# Fitting a minibinder to a DUF6894 domain

A binder at this site had to cover oily side chains while getting along with the acidic ones around them. Burying a hydrocarbon surface is usually favorable, but stripping water from a charge is costly unless a polar partner takes its place.

The target was a DUF6894 domain-containing protein from Microvirga brassicacearum. Every binding effect and structure described here was predicted by computation, not measured.

Target sequence: MRCYFNLVNGTEEIIDYDGIEVSGIEQARTQALKAIAELRQEDSDLAGEWKNWRLDVADSDGQVLFTISLAIDLH

Starting binder, an 80-residue helical miniprotein: SRRRRIIARLAELEGVSPVAAHIAVKILIHYLENPEDEETRRLTRRALEALRDRMRRRIENGEDDEIIRRNLEAIEEVLQ

Structure prediction before any mutation:
């Protein structure tokens, strides 16, 4: 299945028109969480920029399968 | 600025998952289209050029990956 990785906050949207082929929703979730961890790493600059953002992962019909808040800090 | 440091980091991004690379390209394109100032726009363009050149090199070296190819196409579209 093809999933679209949209970044959104209250005033802006970065819409993924290309998408990425995945085997299912659980693979998409695992890949999204891994990607966010890789992009945030130990540097707080990206985390601060994204504190009002979320990742909406949608299918080809435009239905949001799940959402990941980028404001979550790991403790 | 925080955004300028993010741009510099994304420009040097290597060894990450395909989804991370995909998202990084989308962020940089967004920053190029919505710059804070002219210096930030220039830095964002340079970051995209660096990613473009590395993706071209990977394809030339035989890495035929759909995600790399699509990321490269997206970058080339905005840099024209």
């Amino acid at each position: 299945m093809r999933c679209y990785f949209n970044l959104v906050n209250g005033t802006e949207e970065i819409i993924d028109y290309d998408g990425i082929e995945v085997s299912g929703i659980e693979q998409a979730r695992t890949q999204a969480l891994k990607a966010i961890a890789e992009l945030r790493q130990e540097d707080s600059d990206l985390a601060g920029e994204w504190k009002n953002w979320r990742l909406d992962v949608a299918d080809s019909d435009g239905q949001v399968l799940f959402t990941i808040s980028l404001a979550i800090d790991l403790h | 600025s925080r955004r300028r440091r993010i741009i510099a980091r994304l420009a040097e991004l290597e060894g990450v998952s395909p989804v991370a690379a995909h998202i990084a390209v989308k962020i940089l394109i967004h920053y190029l289209e919505n710059p804070e100032d002219e210096e930030t726009r220039r830095l964002t363009r340079r970051a995209l050029e660096a990613l473009r050149d590395r993706m071209r090199r990977r394809i030339e070296n035989g890495e035929d990956d759909e995600i790399i190819r699509r990321n490269l196409e997206a970058i080339e579209e905005v840099l024209q």

Edits always refer to the binder, and each design was built on the running best.

## The binder's loop and the hydrophobic face

The first design made V16G, at a loop valine that had rested against target E38. The variant was predicted to bind far worse, and no reliable pose emerged. Glycine has no side chain and allows much more backbone freedom, so it may have loosened the loop that held binder S17 in hydrogen bonds with E38.

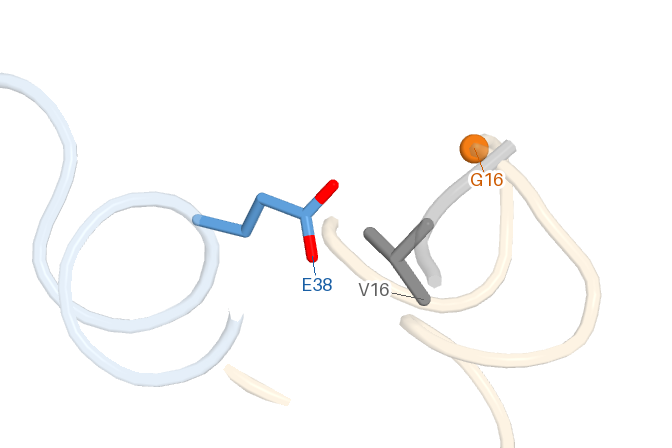
V16G beside target E38, laid onto the earlier pose, with the old side chain gray, the new one orange and the target blue. Dashes in these pictures mark polar contacts in a single prediction; the text goes by what most predictions agree on, which may be fewer bonds.

Next, I67V shortened a helix 4 residue that touched target I20. For predicted binding, the edit was about neutral. Valine still reached I20, so the missing carbon apparently mattered little. The starting design remained the running best.

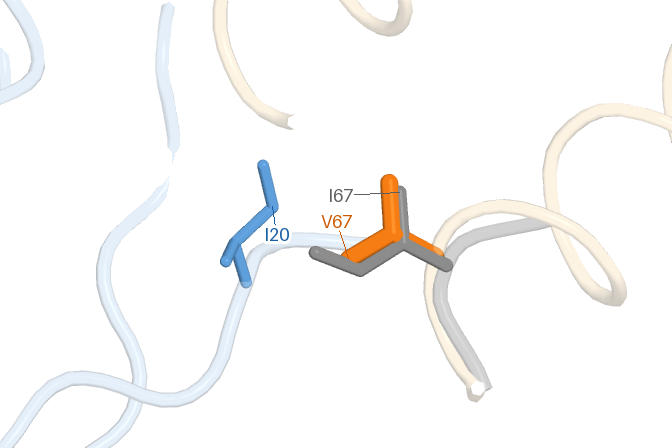
I67V beside target I20.

I23R changed a helix 2 isoleucine that lay against target L39 and L55. Here, modelled binding got far worse, and the binder could not be placed with confidence. Those leucines offered nothing to compensate a buried charge, which was the likely trouble.

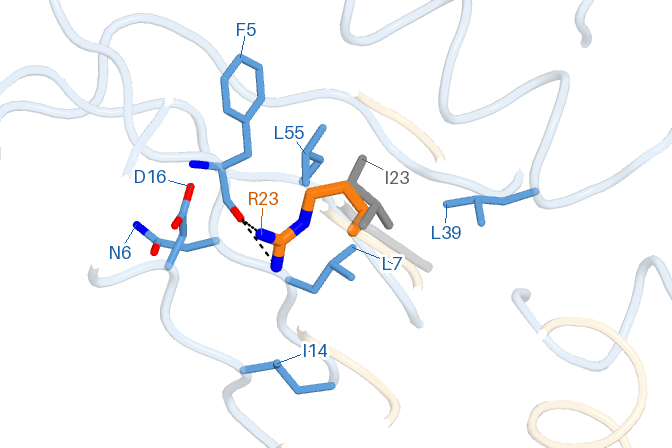
I23R among target F5, L7, L39 and L55.

## Helices 1 and 2 along the acidic rim

I6T altered a helix 1 residue packed against target D45, L46 and E49. Its computed binding was judged roughly equivalent to the running best, and it was not kept. Threonine only grazed those residues and W50, suggesting that this packing had contributed little.

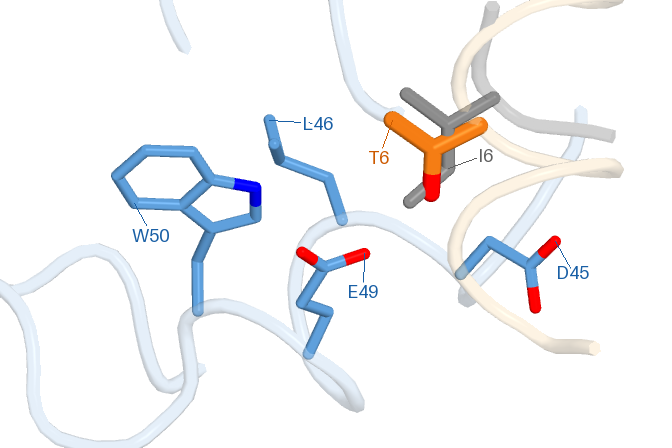
I6T near target D45, L46, E49 and W50.

One design combined R2D, R9K, H22Y and Y31F. Binder R2 had touched target D45, G48 and E49, while R9 had formed a salt bridge with D43 and a hydrogen bond with Q41. H22 had lain on target D16 and I20, hydrogen-bonding to the former, and Y31 had hydrogen-bonded to E49.

The variant was predicted to bind better and became the running best. Y22 preserved the histidine's contacts and added a hydrogen bond to the backbone of target G19. Yet D2 sat near the like charge of target E49, K9 merely brushed Q41, and F31 had no stable partner. The tyrosine was a plausible contributor, but no edit could be credited individually.

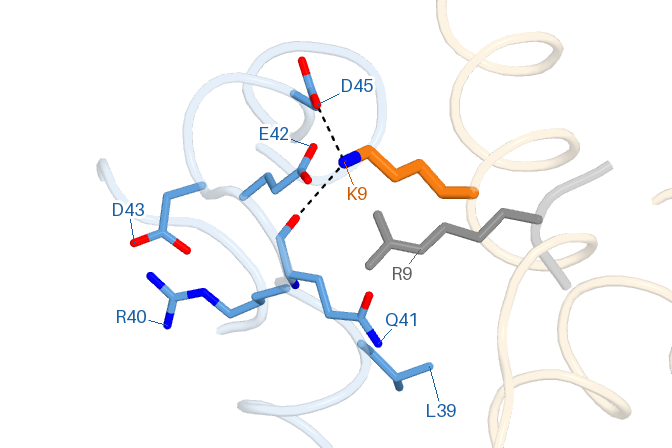
R9K near target Q41, D43 and D45.

R5W replaced an arginine that had bonded to both the carboxylate and the backbone of target D45. The predicted effect was about neutral, and arginine stayed. Tryptophan leaned on target E49 instead, perhaps trading one modest interaction for another.

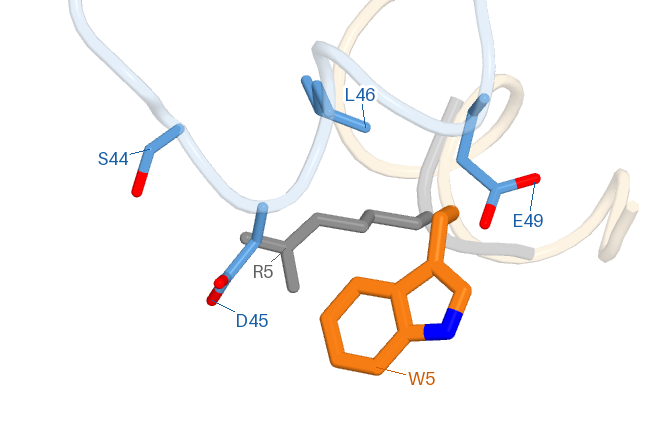
R5W near target D45 and E49.

K9Q, L13I, A20I and Y22F came together. K9 had skimmed target Q41, and L13 had skimmed E38, L39 and Q41. A20 had nestled against target A35 and E38, and Y22 had engaged D16, G19 and I20. Predicted binding got far worse, with no dependable pose. Isoleucine may have crowded the alanine's space, and phenylalanine lacked the hydrogen-bonding hydroxyl, but these effects could not be separated.

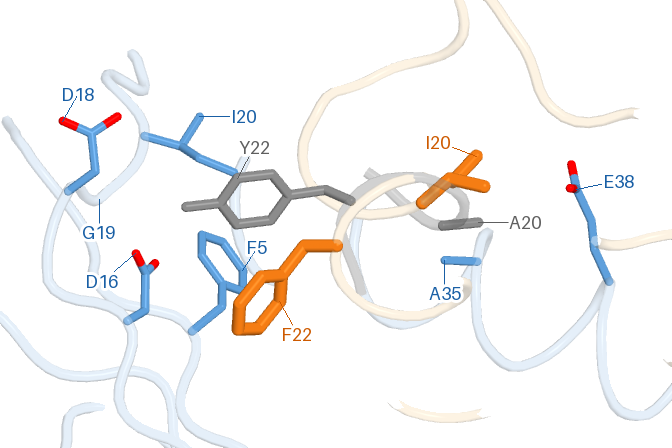
Y22F and A20I near target D16, G19, I20, A35 and E38.

L10F enlarged a helix 1 residue that had hardly reached target L39. Computed binding was judged about equal, so leucine remained. The ring packed on L39, as did binder L13 and A20, but binder I23 lost target L55. Gains and losses may have cancelled.

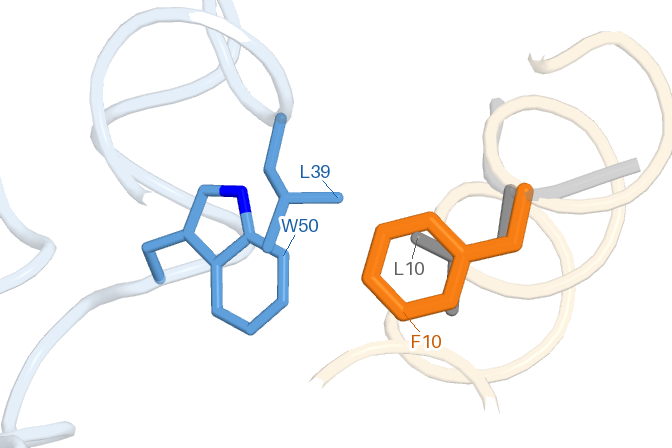
L10F near target L39 and W50.

I23L reshaped the side chain now resting on target L7, L39 and L55. This variant was expected to bind better and became the running best. Leucine touched the same residues, while binder K9 gained a salt bridge to target E49 and binder L10 reached target W50. Leucine branches farther from the backbone and suits helices well, which may have let the binder seat more comfortably.

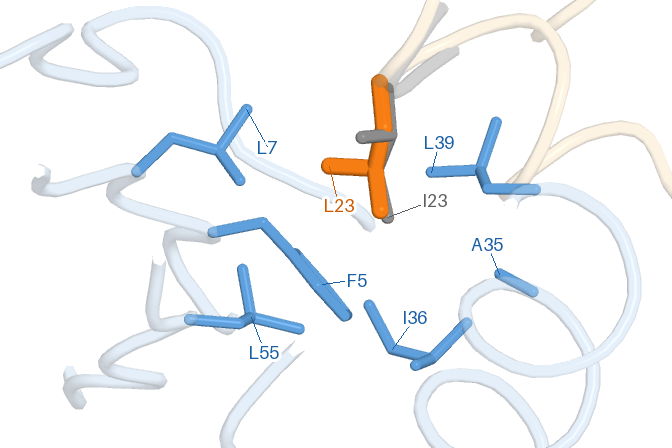
I23L among target L7, L39 and L55.

## Around the edges of the interface

The next design carried D2R, V16K, F31L and I67Y, at positions that had touched target E49, E38, W53 and I20, respectively. Together they were strongly detrimental to predicted binding. Binder R2 formed a salt bridge with E49, K16 and Y67 kept their partners, and L31 lost W53. The contacts gained by binder K9 and L10 also vanished. An attractive new charge pair was evidently not enough, though this design alone could not identify the harmful edit.

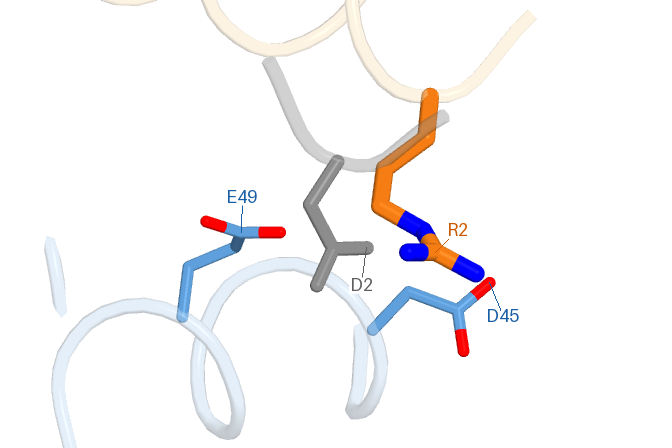
D2R near target D45 and E49, with the old binder laid onto the new pose.

L10Y, E14M, Y22M and L23R followed. L10 had touched target W50, and E14 had lacked a steady partner. Y22 had engaged target D16, G19 and I20, and L23 had covered L7, L39 and L55. Modelled binding got far worse, and no convincing complex formed. Arginine at 23 was the natural suspect, given its earlier result alone, although the other edits may have contributed.

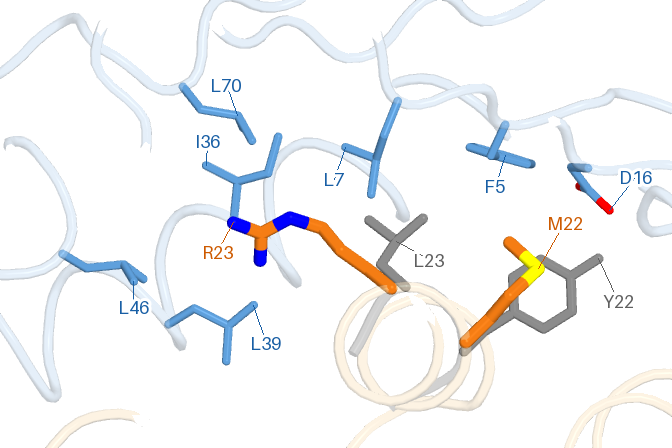
L23R and Y22M near target L7, D16 and L39.

N71S changed a helix 4 residue with no lasting target contact. Its computed binding was judged better, and it became the running best. Serine made no steady contact either, so the contacts did not explain the gain.

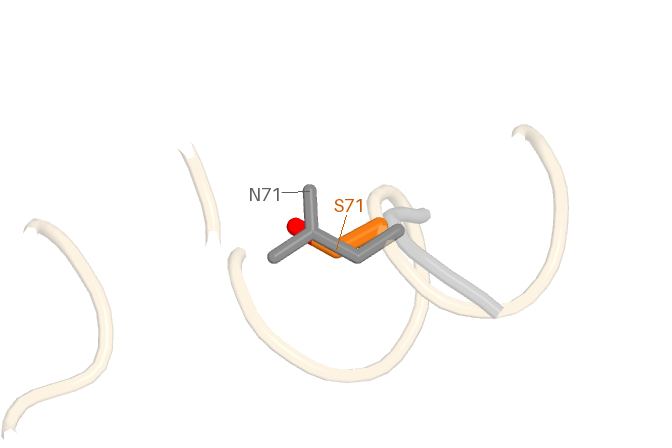
N71S, with no target residue close enough to draw.

I6L altered the residue now packed on target E49 and W50. The variant was predicted to bind about equally and was set aside. Leucine kept only W50, while binder K9 picked up a salt bridge with target D43. This edge seemed able to rearrange at little cost.

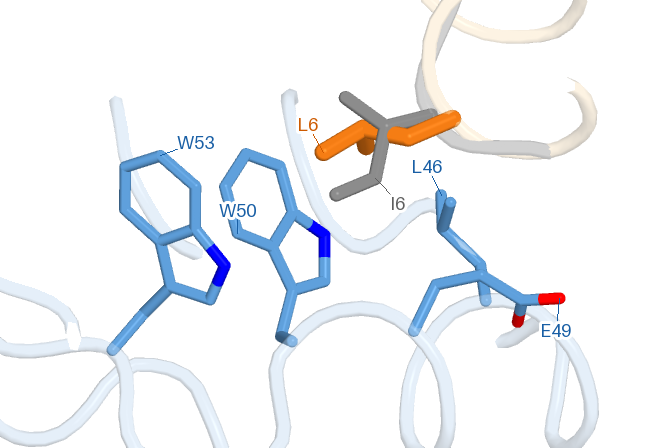
I6L near target E49, W50 and W53.

V16K, this time alone, replaced the valine against target E38. It was strongly detrimental to predicted binding, so it could have accounted for the loss in the earlier combination. Lysine still packed on E38 but formed no salt bridge. Taken with glycine, this suggested that the loop depended on valine's compact, branched shape, though the contacts did not show why.

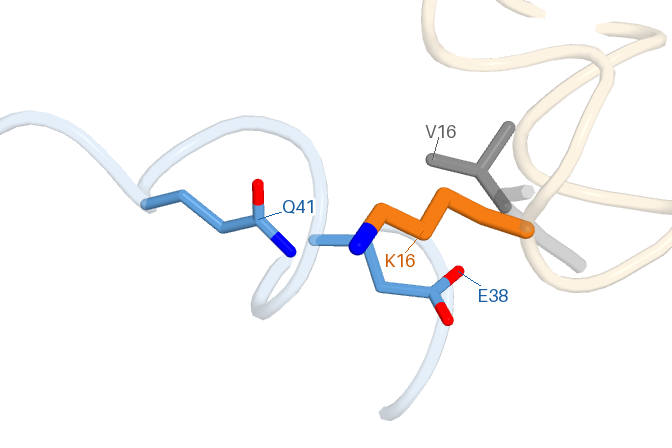
V16K near target E38 and Q41.

## Helix 2 and its neighbors

L23F put a ring where leucine had met target L7, L39 and L55. Predicted binding stayed about where it was, and leucine was retained. Phenylalanine kept L39 and L55 and exchanged L7 for F5 and A35, while binder V19 lost F5. The patch apparently accepted a larger hydrocarbon without rewarding it.

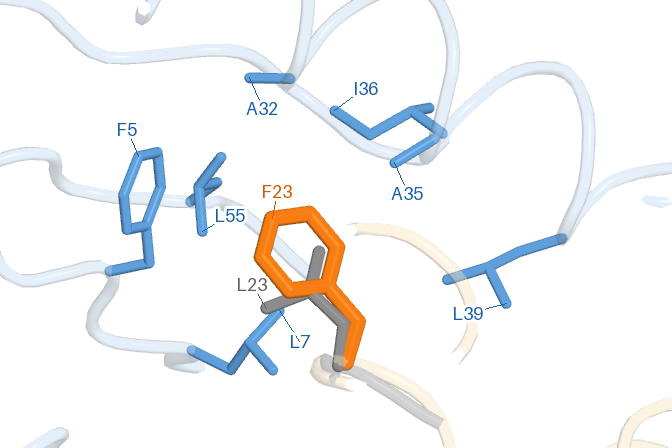
L23F among target F5, A35, L39 and L55.

L13K changed a loop leucine that had only brushed target E38, L39 and Q41. Its computed binding was judged worse. Lysine hydrogen-bonded to the E38 backbone and packed on L39, so added contacts did not ensure improvement. Placing a charge beside L39 may have cost more than the bond returned.

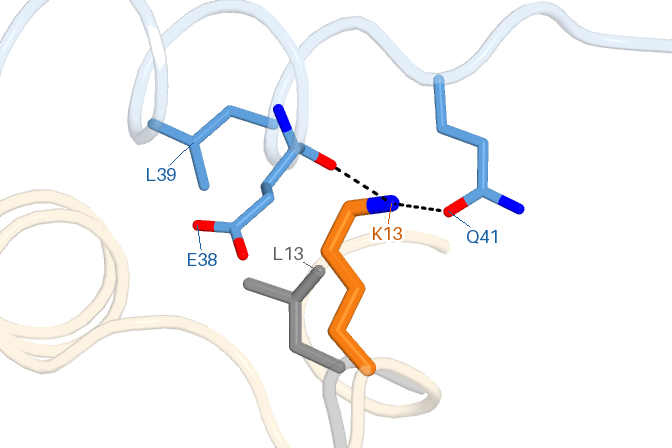
L13K near target E38, L39 and Q41.

K26R replaced a lysine that had formed salt bridges with target D16 and D18. The variant was expected to bind about equally and was not adopted. Arginine instead hydrogen-bonded to the target backbone at F5, I14 and I15, apparently a fair exchange.

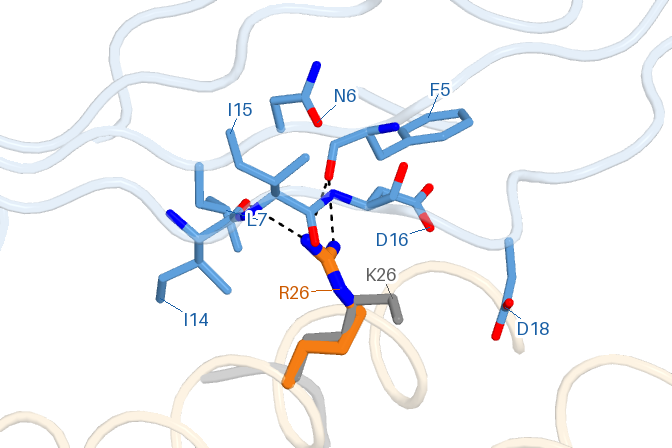
K26R near target F5, I14, I15, D16 and D18.

Another design joined R3Y, Y22H, L23Y and I67W. R3 had paired with target E12, Y22 had engaged D16, G19 and I20, L23 had covered L7, L39 and L55, and I67 had touched I20. The set was strongly detrimental to predicted binding. Y3 hydrogen-bonded to target E12 and W67 lay on G19 and I20, but H22 only grazed D18, and Y23 packed on F5 alone. Losing the helix 2 contacts was a plausible cause, though no edit was isolated.

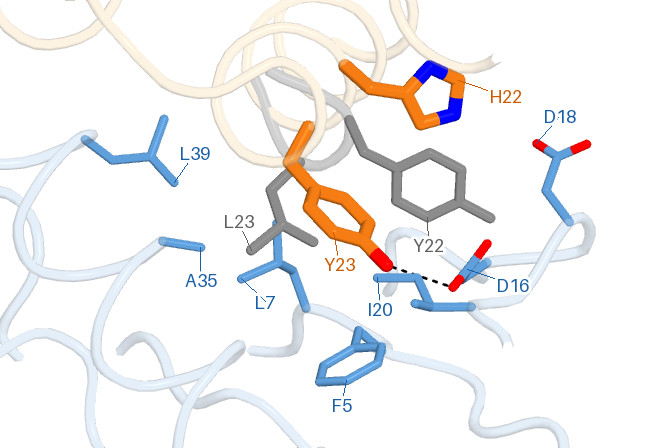
L23Y and Y22H near target F5, D16, D18 and L39.

## What the target wants

The overall best carried R2D, R9K, H22Y, I23L, Y31F and N71S. It had a confidently modelled interface and was predicted to bind far better than the start.

Final sequence: SDRRRIIAKLAELEGVSPVAAYLAVKILIHFLENPEDEETRRLTRRALEALRDRMRRRIENGEDDEIIRRSLEAIEEVLQ

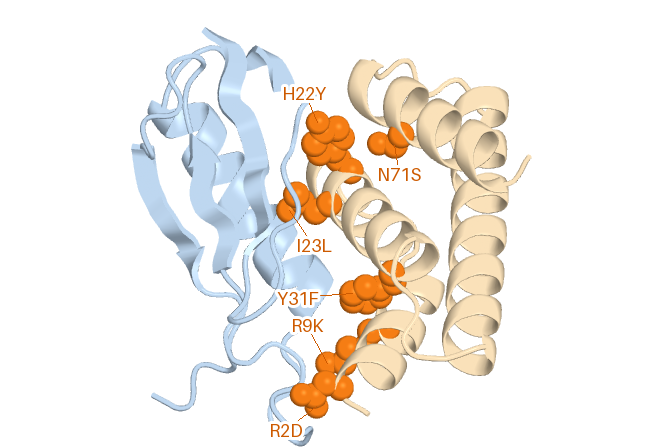
The final complex, with the target pale blue, the binder pale orange and the changed side chains as orange spheres.

The predictions favored a hydrophobic center on binder helix 2, with leucine at 23 against target L7, L39 and L55. Phenylalanine was tolerated there, while arginine was heavily penalized. Binder V19, A20 and I27 extended this surface but were never tested individually.

Around that center, the favored design placed Y22 against target D16 and G19, although support for tyrosine came only from combined edits. Either lysine or arginine served at 26. In the loop, the predictions favored valine at 16, beside the hydrogen bonds from S17 to target E38, and leucine at 13. Binder positions 5, 6, 10 and 67 accepted the single edits tried, and serine was preferred at 71 for reasons unknown.

The edits to avoid, on these predictions, were glycine or lysine at 16, lysine at 13 and arginine at 23. Despite the target's acidic rim, a positive charge placed at these hydrophobic positions was costly.